A tyrosine on a loop of the target, a STAS domain-containing protein from Streptomyces, offers its ring to the light chain of an antibody Fv.

Target sequence: MSISWSFEEPRGVAVMRVAGYLGSNAVDRFSEGFGWVAARSTGTVLLEVSELLGWSAEGEAAVLQAAAALKERERSLAVCGPGHLEATRLWTDQVHSMTVYADLDAALSAEAPSSG

Starting Fv: VH: QVQLQQSDAELVKPGASVKISCKASGYTFTDYYMHWAKQKPEQGLEWIGYIDPRFGTTKYNEKFKGKATLTADKSSSTAYMQLNSLTSEDSAVYFCKRSTLDHWGQGTTLTVSS VL: DIQMTQSPASLSVSVGETVTITCRASENIESALAWYQQKQGKSPQLLVYAADNLADGVPSRFSGSGSGTQYSLKINSLQSEDFGSYYCQHIYDLVFTFGGGTRLEIK

A model of the two together, with the target as the first chain:
């Protein structure tokens, strides 16, 4: 099993954490997990990737497809904690068009409902 | 600065158990998996398993199931590996490492001798 | 488990030579491969990740290449500090196996 994932809703924001390598053999598991998370949440989904070690072209396409699926419902997919992924040539211009946060705290500060 | 400090070398008798520690600093301990690897002279490196310190979930190389038990203590930012029923085949240097791509501990030498 | 066959097991070379070390995976690992250098008595250090990306601080005389099942680490103009052992590891799927290692020695 090349990935594992978990779901939590800190401060009311959907967070899907993905760990491992998102290669061709993991796309189905990612897409099924993402569908489960999307069905049980509203608003932005944060994809937390601090333990995501990398992805193949097929894995990247699955993430972009997830972002597109949310966009059809006027929702967003944002990425947090991509450290080493940003340093690799695995990031394309399409991935850079998504909102990216340095870590979960920054993402929650931006995406959680305003207290205000 | 990320640092993984492992416990001191151990000299133990066959049949005993040992618990090797790996204390993490310089980052948020619960944000990263902790991996363990074994290195014997002449046999290279073997991946043992990992622990997710946030939830305590583990995955093991089947070769090490029953031999190794991985735990983590969030309050001390310390990961542990217990090795049971030691034999001379367990004599090796054991490393902890944060995720599969970066920072390794300095290694703990285990010698099992009668 | 995905097996990593690393070659050569050892190599005796002189400073200034160019060295190539190879790893073959038993199945497609889609460039999910790291290279490590280990000097005697020390822990391994990351050289290359994702098959061809140099880790921070690694000299440009090191390069990684390959795809699918075949991967290589190349060291151009070998320096005295490059002697030691080298390992590949795939991170494609559990179990994250290492290659058998290559010991690089001074001729």
């Amino acid at each position: 099993m090349s990935i594992s994932w978990s779901f939590e809703e800190p401060r009311g924001v959907a967070v899907m954490r993905v760990a491992g390598y998102l290669g061709s053999n993991a796309v189905d598991r990612f897409s099924e997990g993402f569908g489960w998370v999307a069905a049980r949440s509203t608003g932005t989904v944060l994809l937390e990737v601090s333990e995501l070690l990398g992805w193949s072209a097929e894995g990247e396409a699955a993430v972009l497809q997830a972002a597109a699926a949310l966009k059809e419902r006027e929702r967003s997919l944002a990425v947090c904690g991509p450290g080493h992924l940003e340093a690799t040539r695995l990031w394309t211009d399409q991935v850079h068009s998504m909102t990216v946060y340095a870590d979960l705290d920054a993402a929650l500060s931006a995406e959680a409902p305003s207290s205000g | 600065q990320v640092q993984l400090q492992q416990s001191d070398a151990e000299l133990v008798k066959p049949g005993a158990s040992v618990k090797i520690s790996c204390k993490a600093s310089g980052y948020t301990f619960t944000d990263y998996y902790m991996h363990w690897a074994k290195q014997k002279p002449e046999q290279g490196l073997e991946w043992i398993g990992y622990i997710d310190p946030r939830f305590g979930t583990t995955k093991y190389n089947e070769k090490f199931k029953g031999k190794a038990t991985l735990t983590a203590d969030k309050s001390s930012s310390t990961a542990y590996m217990q090795l049971n029923s030691l034999t001379s085949e367990d004599s090796a240097v054991y490393f902890c490492k944060r995720s599969t791509l970066d920072h390794w501990g300095q290694g703990t030498t285990l010698t099992v001798s009668s | 488990d995905i097996q990593m066959t690393q070659s050569p097991a050892s190599l005796s070379v002189s400073v200034g030579e160019t060295v190539t070390i190879t790893c073959r995976a038993s199945e497609n690992i889609e460039s999910a491969l790291a290279w490590y250098q280990q000097k005697q008595g020390k822990s391994p250090q990351l050289l290359v990740y994702a098959a061809d990306n140099l880790a921070d601080g690694v000299p440009s005389r090191f390069s990684g290449s390959g795809s699918g099942t075949q991967y290589s680490l190349k060291i151009n103009s070998l320096q005295s500090e490059d002697f030691g052992s080298y390992y590949c590891q795939h991170i494609y799927d559990l179990v994250f196996t290492f290659g058998g290692g290559t010991r690089l020695e001074i001729k």

Binder residues are marked VH or VL and numbered sequentially along each chain; unmarked residues are the target's. All structures and binding changes are computed, and none is confirmed by measurement. Each variant is compared with the parent sequence, the best design so far, and its substitutions are kept only where stated.

## VL 91 and 93

In CDR-L3, VL Ile91 rests against Leu53, and VL Asp93 hydrogen-bonds to the backbone of Met1 and Ser2. Do VL Ile91 to Ser and VL Asp93 to Gly damage the interface?

Yes, predicted binding suffers greatly. No reliable pose emerges, but serine may be too small and polar to cover Leu53.

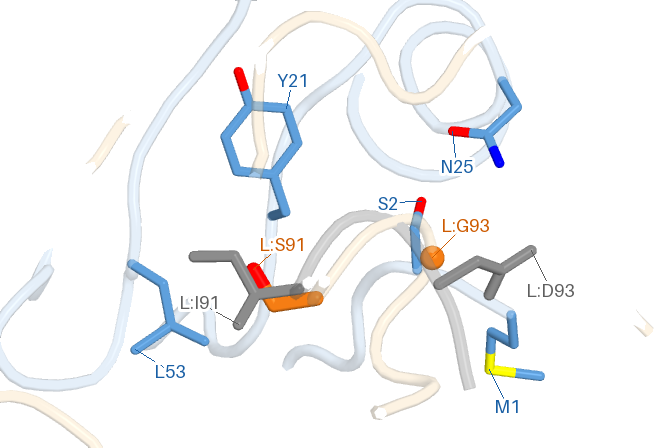
VL Ile91 to Ser and VL Asp93 to Gly on the parent pose near Leu53 and Met1, with old side chains gray, new ones orange and target residues blue. Each close-up shows one of several predicted models, with close polar atoms joined by dashes; the discussion ignores those that don't recur across predictions.

## VL 92 and 93

VL Tyr92 lies against Tyr21 and hydrogen-bonds to Asn25. What is the effect of VL Tyr92 to His with VL Asp93 to Ser?

Negative, in the prediction. The new contacts are uncertain, though histidine's smaller ring may cover Tyr21 less well.

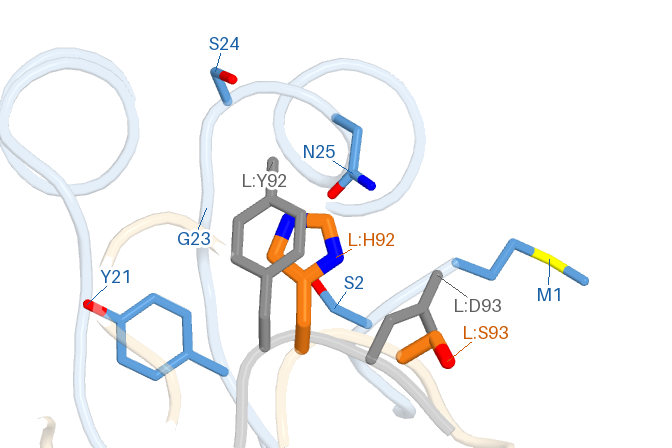
VL Tyr92 to His and VL Asp93 to Ser near Met1, Tyr21 and Asn25.

## VH 33 and VL 92

VH Tyr33 in CDR-H1 contacts Ala19 and Glu51. Does VH Tyr33 to Arg, with VL Tyr92 to Trp beside Tyr21, improve on the parent sequence?

No, modelled binding declines. Arginine could in principle pair with Glu51, but no dependable structure supports that pairing.

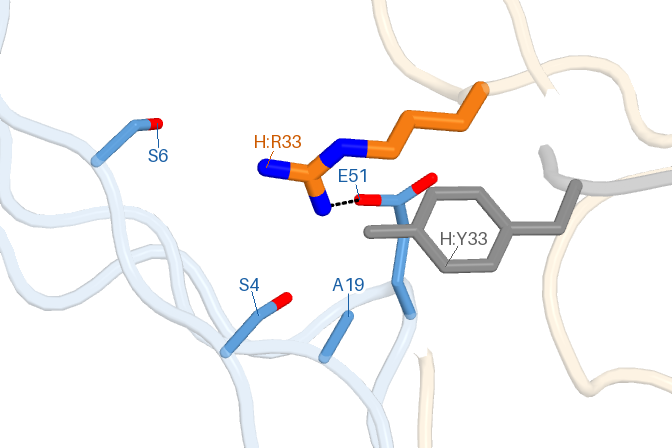
VH Tyr33 to Arg near Ala19 and Glu51.

## VL 92 and 93 again

Do VL Tyr92 to Leu and VL Asp93 to Gln, which replace partners of Tyr21 and the target's N-terminus, harm the interface?

Yes, computed binding suffers badly, and the pose is unresolved. Leucine is hydrophobic but lacks the flat ring that may suit Tyr21.

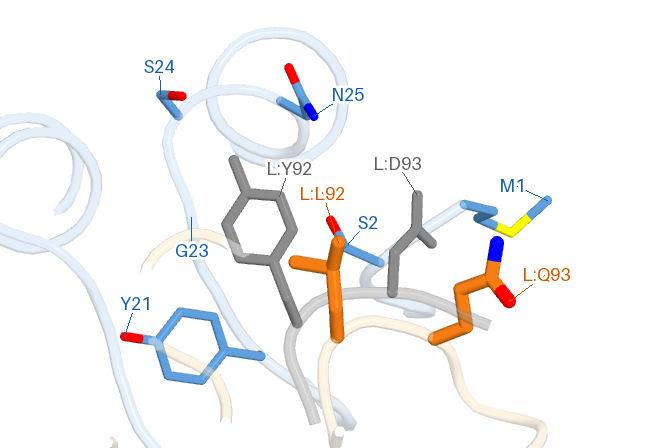
VL Tyr92 to Leu and VL Asp93 to Gln near Met1, Tyr21 and Asn25.

## VH 50 and VL 30

VH Tyr50 in CDR-H2 has no stable target contact, while VL Glu30 in CDR-L1 hydrogen-bonds to Tyr21, Ser24 and Ser56. How do VH Tyr50 to Ser and VL Glu30 to His affect binding?

Very negatively, by prediction, leaving no trustworthy pose. Losing glutamate's bonds to the serines may outweigh any relief of repulsion from nearby Glu58.

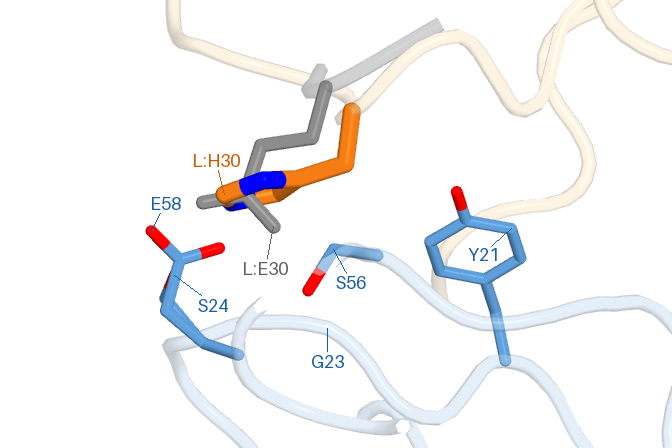
VL Glu30 to His on the parent pose near Ser24, Ser56 and Glu58.

## VL 91 and 94

VL Leu94 only grazes Met1. Does VL Leu94 to Tyr, with VL Ile91 to Ser opposite Leu53, improve binding?

No, predicted binding declines steeply. The docking is uncertain, but weaker packing against Leu53 is again plausible.

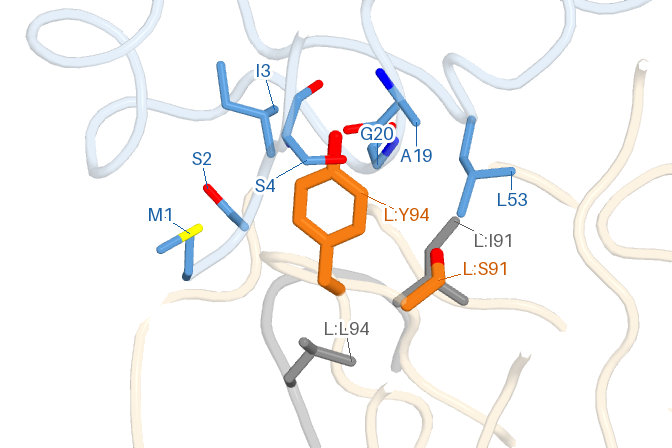
VL Ile91 to Ser and VL Leu94 to Tyr on the parent pose near Leu53 and Met1.

## Serines in CDR-L3

Do VL Ile91 to Ser and VL Asp93 to Ser, at the Leu53 and N-terminal contacts, weaken the interface?

Yes, binding is expected to suffer greatly, with no settled pose. Every variant containing VL Ser91 fares poorly, which implicates that substitution without isolating it.

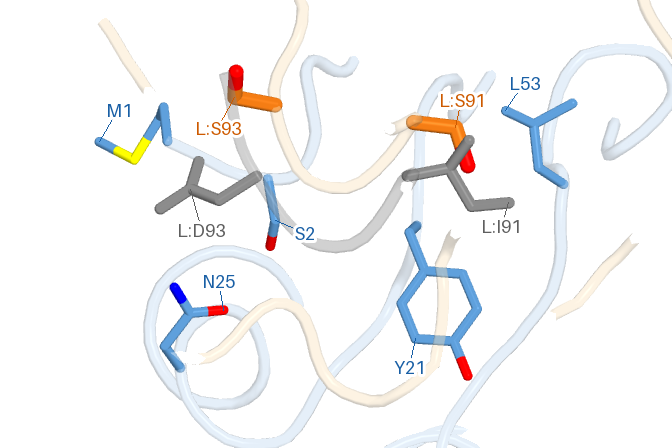
VL Ile91 to Ser and VL Asp93 to Ser near Leu53, Met1 and Ser2.

## VH 54 and VL 94

VH Arg54 in CDR-H2 sits near Arg17, another positive charge. What is the effect of VH Arg54 to Tyr with VL Leu94 to Tyr beside Met1?

Negative, as modelled. Removing a likely repulsion is not enough here, and the contacts are too uncertain to explain why.

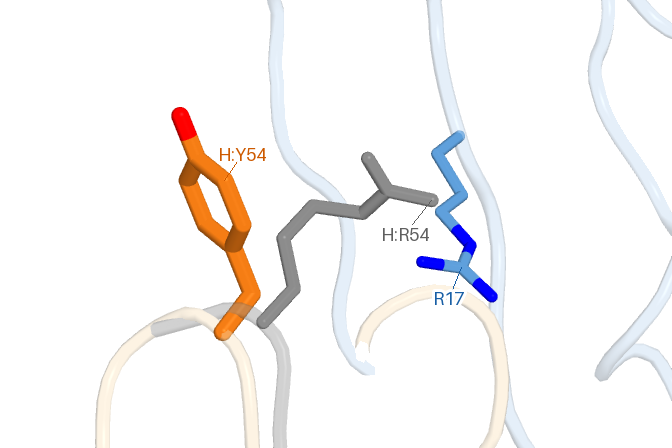
VH Arg54 to Tyr on the parent pose near Arg17.

## VL 49 and 53

Framework residue VL Tyr49 and CDR-L2 residue VL Asn53 both lean on Thr88. Do VL Tyr49 to Arg and VL Asn53 to Ile strengthen binding?

No, computed binding declines. No clear pose results, though arginine may be unwelcome so near Arg89.

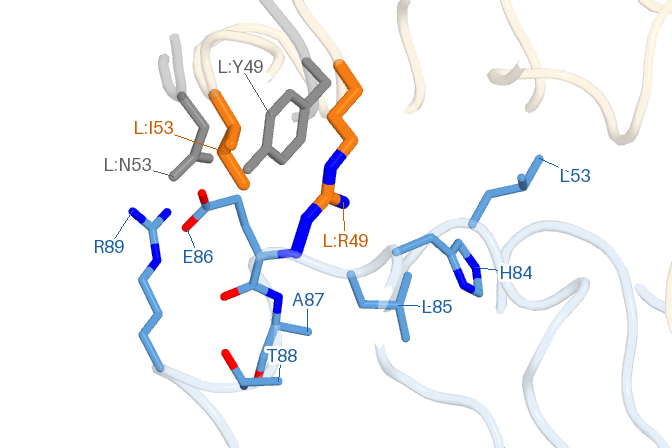
VL Tyr49 to Arg and VL Asn53 to Ile near His84, Thr88 and Arg89.

## VH 32 and VL 93

VH Tyr32 in CDR-H1 presses against Glu51, and VL Asp93 bonds to the target's N-terminal backbone. Do VH Tyr32 to Gly and VL Asp93 to Thr damage the interface?

No, predicted binding benefits greatly, and both enter the parent sequence. VH Gly32 makes no lasting contact, VL Thr93 only brushes Met1, Ser2 and Asn25, and VH Tyr33 stops packing against Glu51. However, VL Leu94 now nestles against Met1 and forms a backbone-to-backbone hydrogen bond with it. The pair may let the Fv seat better, though neither substitution can be credited alone.

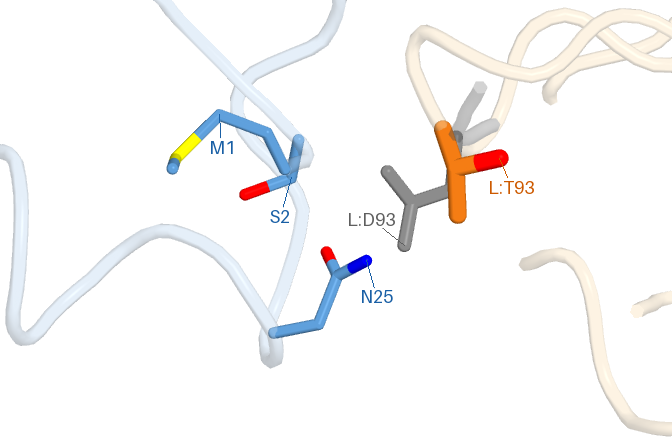
VL Asp93 to Thr near Met1, Ser2 and Asn25.

## VL 52 and 92

VL Asp52 in CDR-L2 forms a salt bridge with Arg89, and VL Tyr92 covers Tyr21 and Asn25. What effect do VL Asp52 to Trp and VL Tyr92 to Leu have?

A strongly negative one is predicted, without a reliable pose. Losing the charge pair, the tyrosine packing or both could explain it.

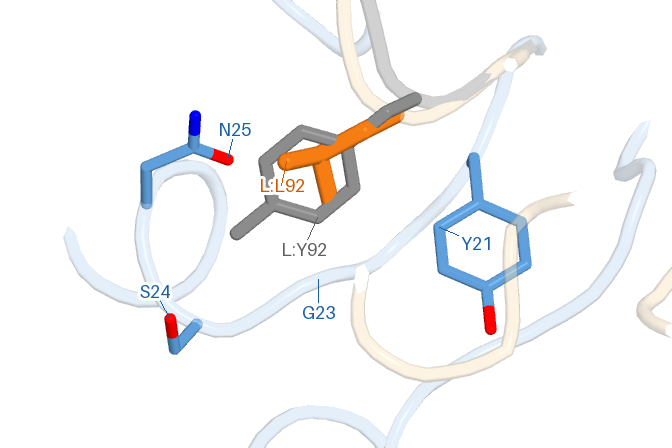
VL Tyr92 to Leu near Tyr21 and Asn25.

## VH 100 and VL 94

VH Thr100 in CDR-H3 skims Glu51 and Leu53, while VL Leu94 holds Met1. Do VH Thr100 to Ser and VL Leu94 to Tyr improve on the parent sequence?

No, modelled binding falls sharply. The arrangement is uncertain, but tyrosine may be too bulky beside Met1.

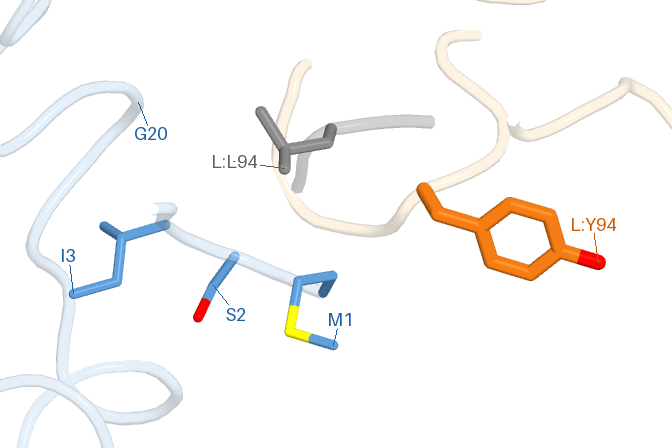
VL Leu94 to Tyr on the parent pose near Met1 and Ile3.

## VL 52 and 94

Do VL Asp52 to Arg and VL Leu94 to Arg, replacing the partners of Arg89 and Met1, hurt the interface?

Yes, computed binding suffers severely, and no convincing pose remains. Charge reversal probably turns attraction to Arg89 into repulsion, although either substitution could contribute.

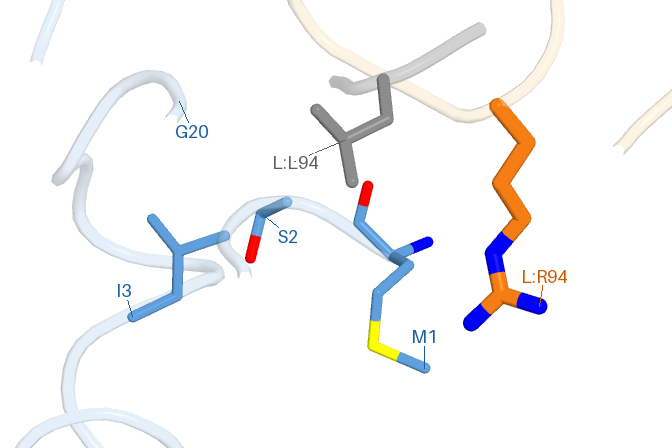
VL Leu94 to Arg on the parent pose near Met1 and Ile3.

## VH 99 and VL 92

VH Ser99 in CDR-H3 lightly touches Leu53. What is the effect of VH Ser99 to Val with VL Tyr92 to Asp at the Tyr21 contact?

Strongly negative, by prediction. The new contacts are unresolved, but a small, charged aspartate seems a poor partner for Tyr21's ring.

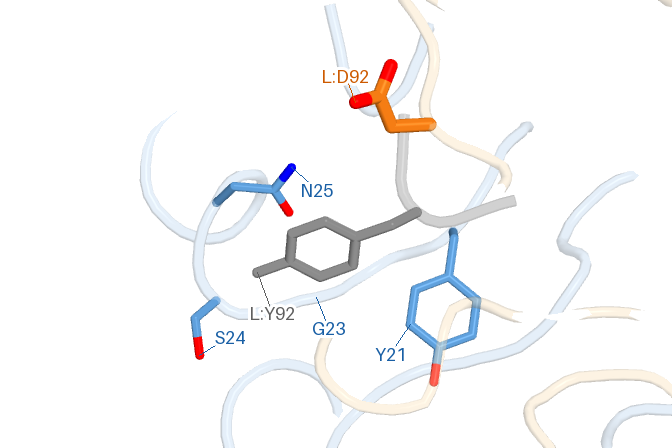
VL Tyr92 to Asp on the parent pose near Tyr21 and Asn25.

## VL 49 and 94

VL Tyr49 now rests on His84, and VL Leu94 on Met1. Do VL Tyr49 to Gln and VL Leu94 to Ile improve binding?

No, predicted binding drops steeply. The pose shifts, VL Gln49 scarcely reaches His84, and VL Ile94 keeps the backbone bond to Met1 but loses the packing. VL Asp52 also loses its salt bridge to Arg89, suggesting that local packing helps align contacts elsewhere.

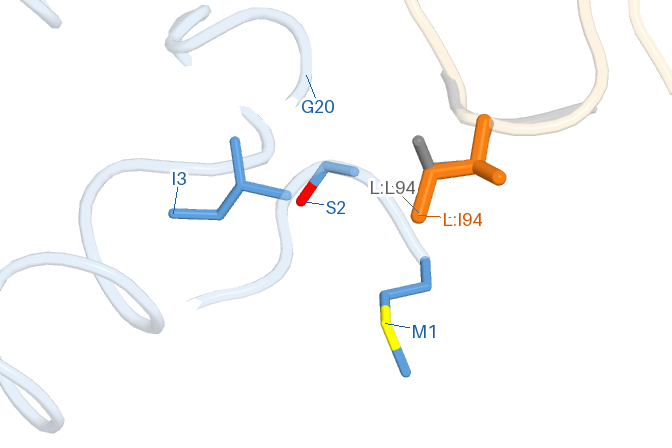
VL Leu94 to Ile near Met1 and Ile3.

## VH 99 and VL 49

Do VH Ser99 to Asp and VL Tyr49 to Glu, at the Leu53 and His84 contacts, damage the interface?

Yes, binding is expected to suffer greatly. The pose is unclear, but placing charge beside Leu53 and removing the ring from His84 may both be costly.

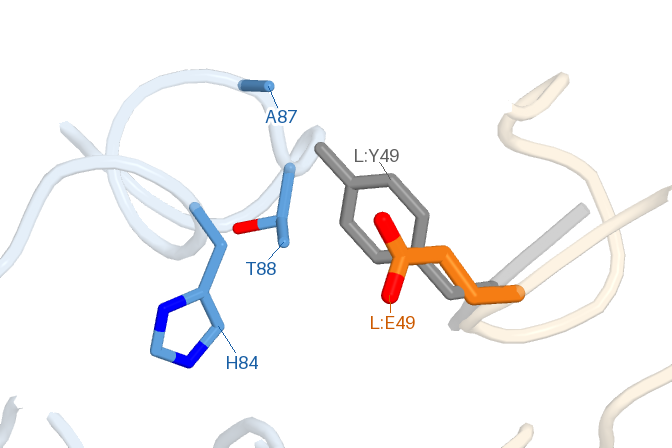
VL Tyr49 to Glu near His84 and Thr88.

## VH 99 and 100

VH Ser99 grazes Leu53, and VH Thr100 skims both Leu53 and Glu51. What is the effect of VH Ser99 to Thr with VH Thr100 to Asn?

Positive, as modelled, and both join the parent sequence. VH Thr99 packs against Leu53, while VH Asn100 lies against Glu51 and hydrogen-bonds to it and to the Ser50 backbone. The added methyl and amide groups plausibly turn glancing contacts into useful ones, though their shares cannot be separated.

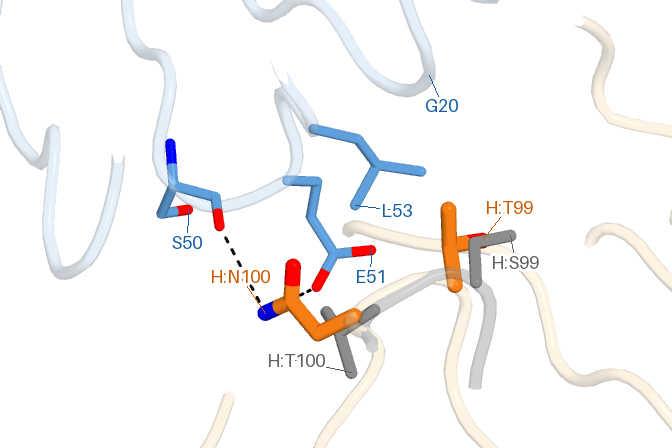
VH Ser99 to Thr and VH Thr100 to Asn near Ser50, Glu51 and Leu53.

## VH 33 and VL 93

VH Tyr33 now touches and hydrogen-bonds to Ser4, while VL Thr93 brushes Met1, Ser2 and Asn25. Do VH Tyr33 to Phe and VL Thr93 to Arg improve on the parent sequence?

No, computed binding declines greatly, with no dependable pose. The missing hydroxyl may cost the Ser4 bond, or arginine may crowd the target's N-terminus.

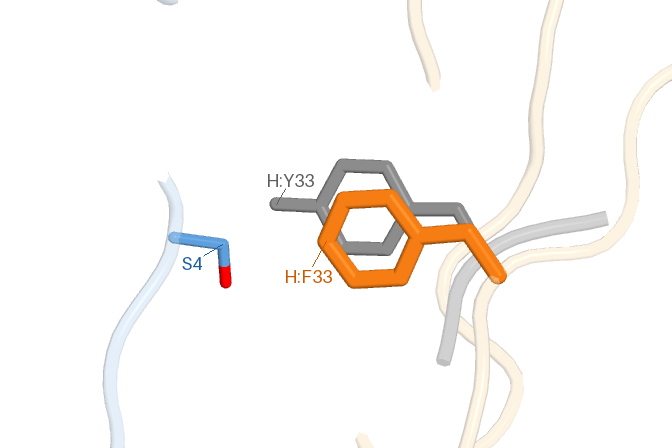
VH Tyr33 to Phe on the parent pose near Ser4.

## What the predictions favor

The best design carries VH Tyr32 to Gly, VH Ser99 to Thr, VH Thr100 to Asn and VL Asp93 to Thr. Its predicted binding is far better than the starting Fv's, with moderate confidence in the modelled interface.

Its sequence: VH: QVQLQQSDAELVKPGASVKISCKASGYTFTDGYMHWAKQKPEQGLEWIGYIDPRFGTTKYNEKFKGKATLTADKSSSTAYMQLNSLTSEDSAVYFCKRTNLDHWGQGTTLTVSS VL: DIQMTQSPASLSVSVGETVTITCRASENIESALAWYQQKQGKSPQLLVYAADNLADGVPSRFSGSGSGTQYSLKINSLQSEDFGSYYCQHIYTLVFTFGGGTRLEIK

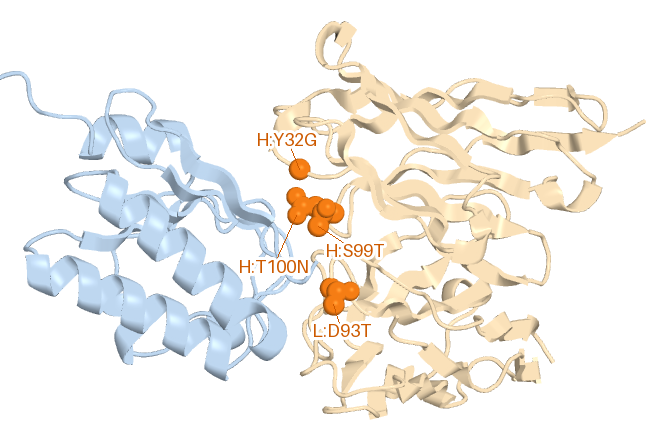
The final complex, with the target pale blue, the binder pale orange and the substituted side chains as orange spheres.

The predictions favor nonpolar cover for Leu53, supplied by VL Ile91, VH Thr99 and VH Leu101, and tyrosine at VL 92 against Tyr21. At the target's N-terminus, they favor leucine at VL 94 beside a compact threonine at VL 93, with VH Tyr33 bonding to Ser4.

Polar partners complete the modelled interface. VH Asn100 bonds to Ser50 and Glu51, and VL Glu30 to Ser24, while salt bridges join VL Asp52 to Arg89, VH Asp31 to Arg17, VH Arg54 to Glu8 and VH Arg98 to Glu51. VH 32 appears to need no side chain.

Because substitutions come in pairs, lessons about single positions are inferences. With that caution, the predictions argue against serine at VL 91, against replacing VL Tyr49, VL Tyr92 or VL Leu94, and against giving up the acidic side chains at VL 30 and VL 52.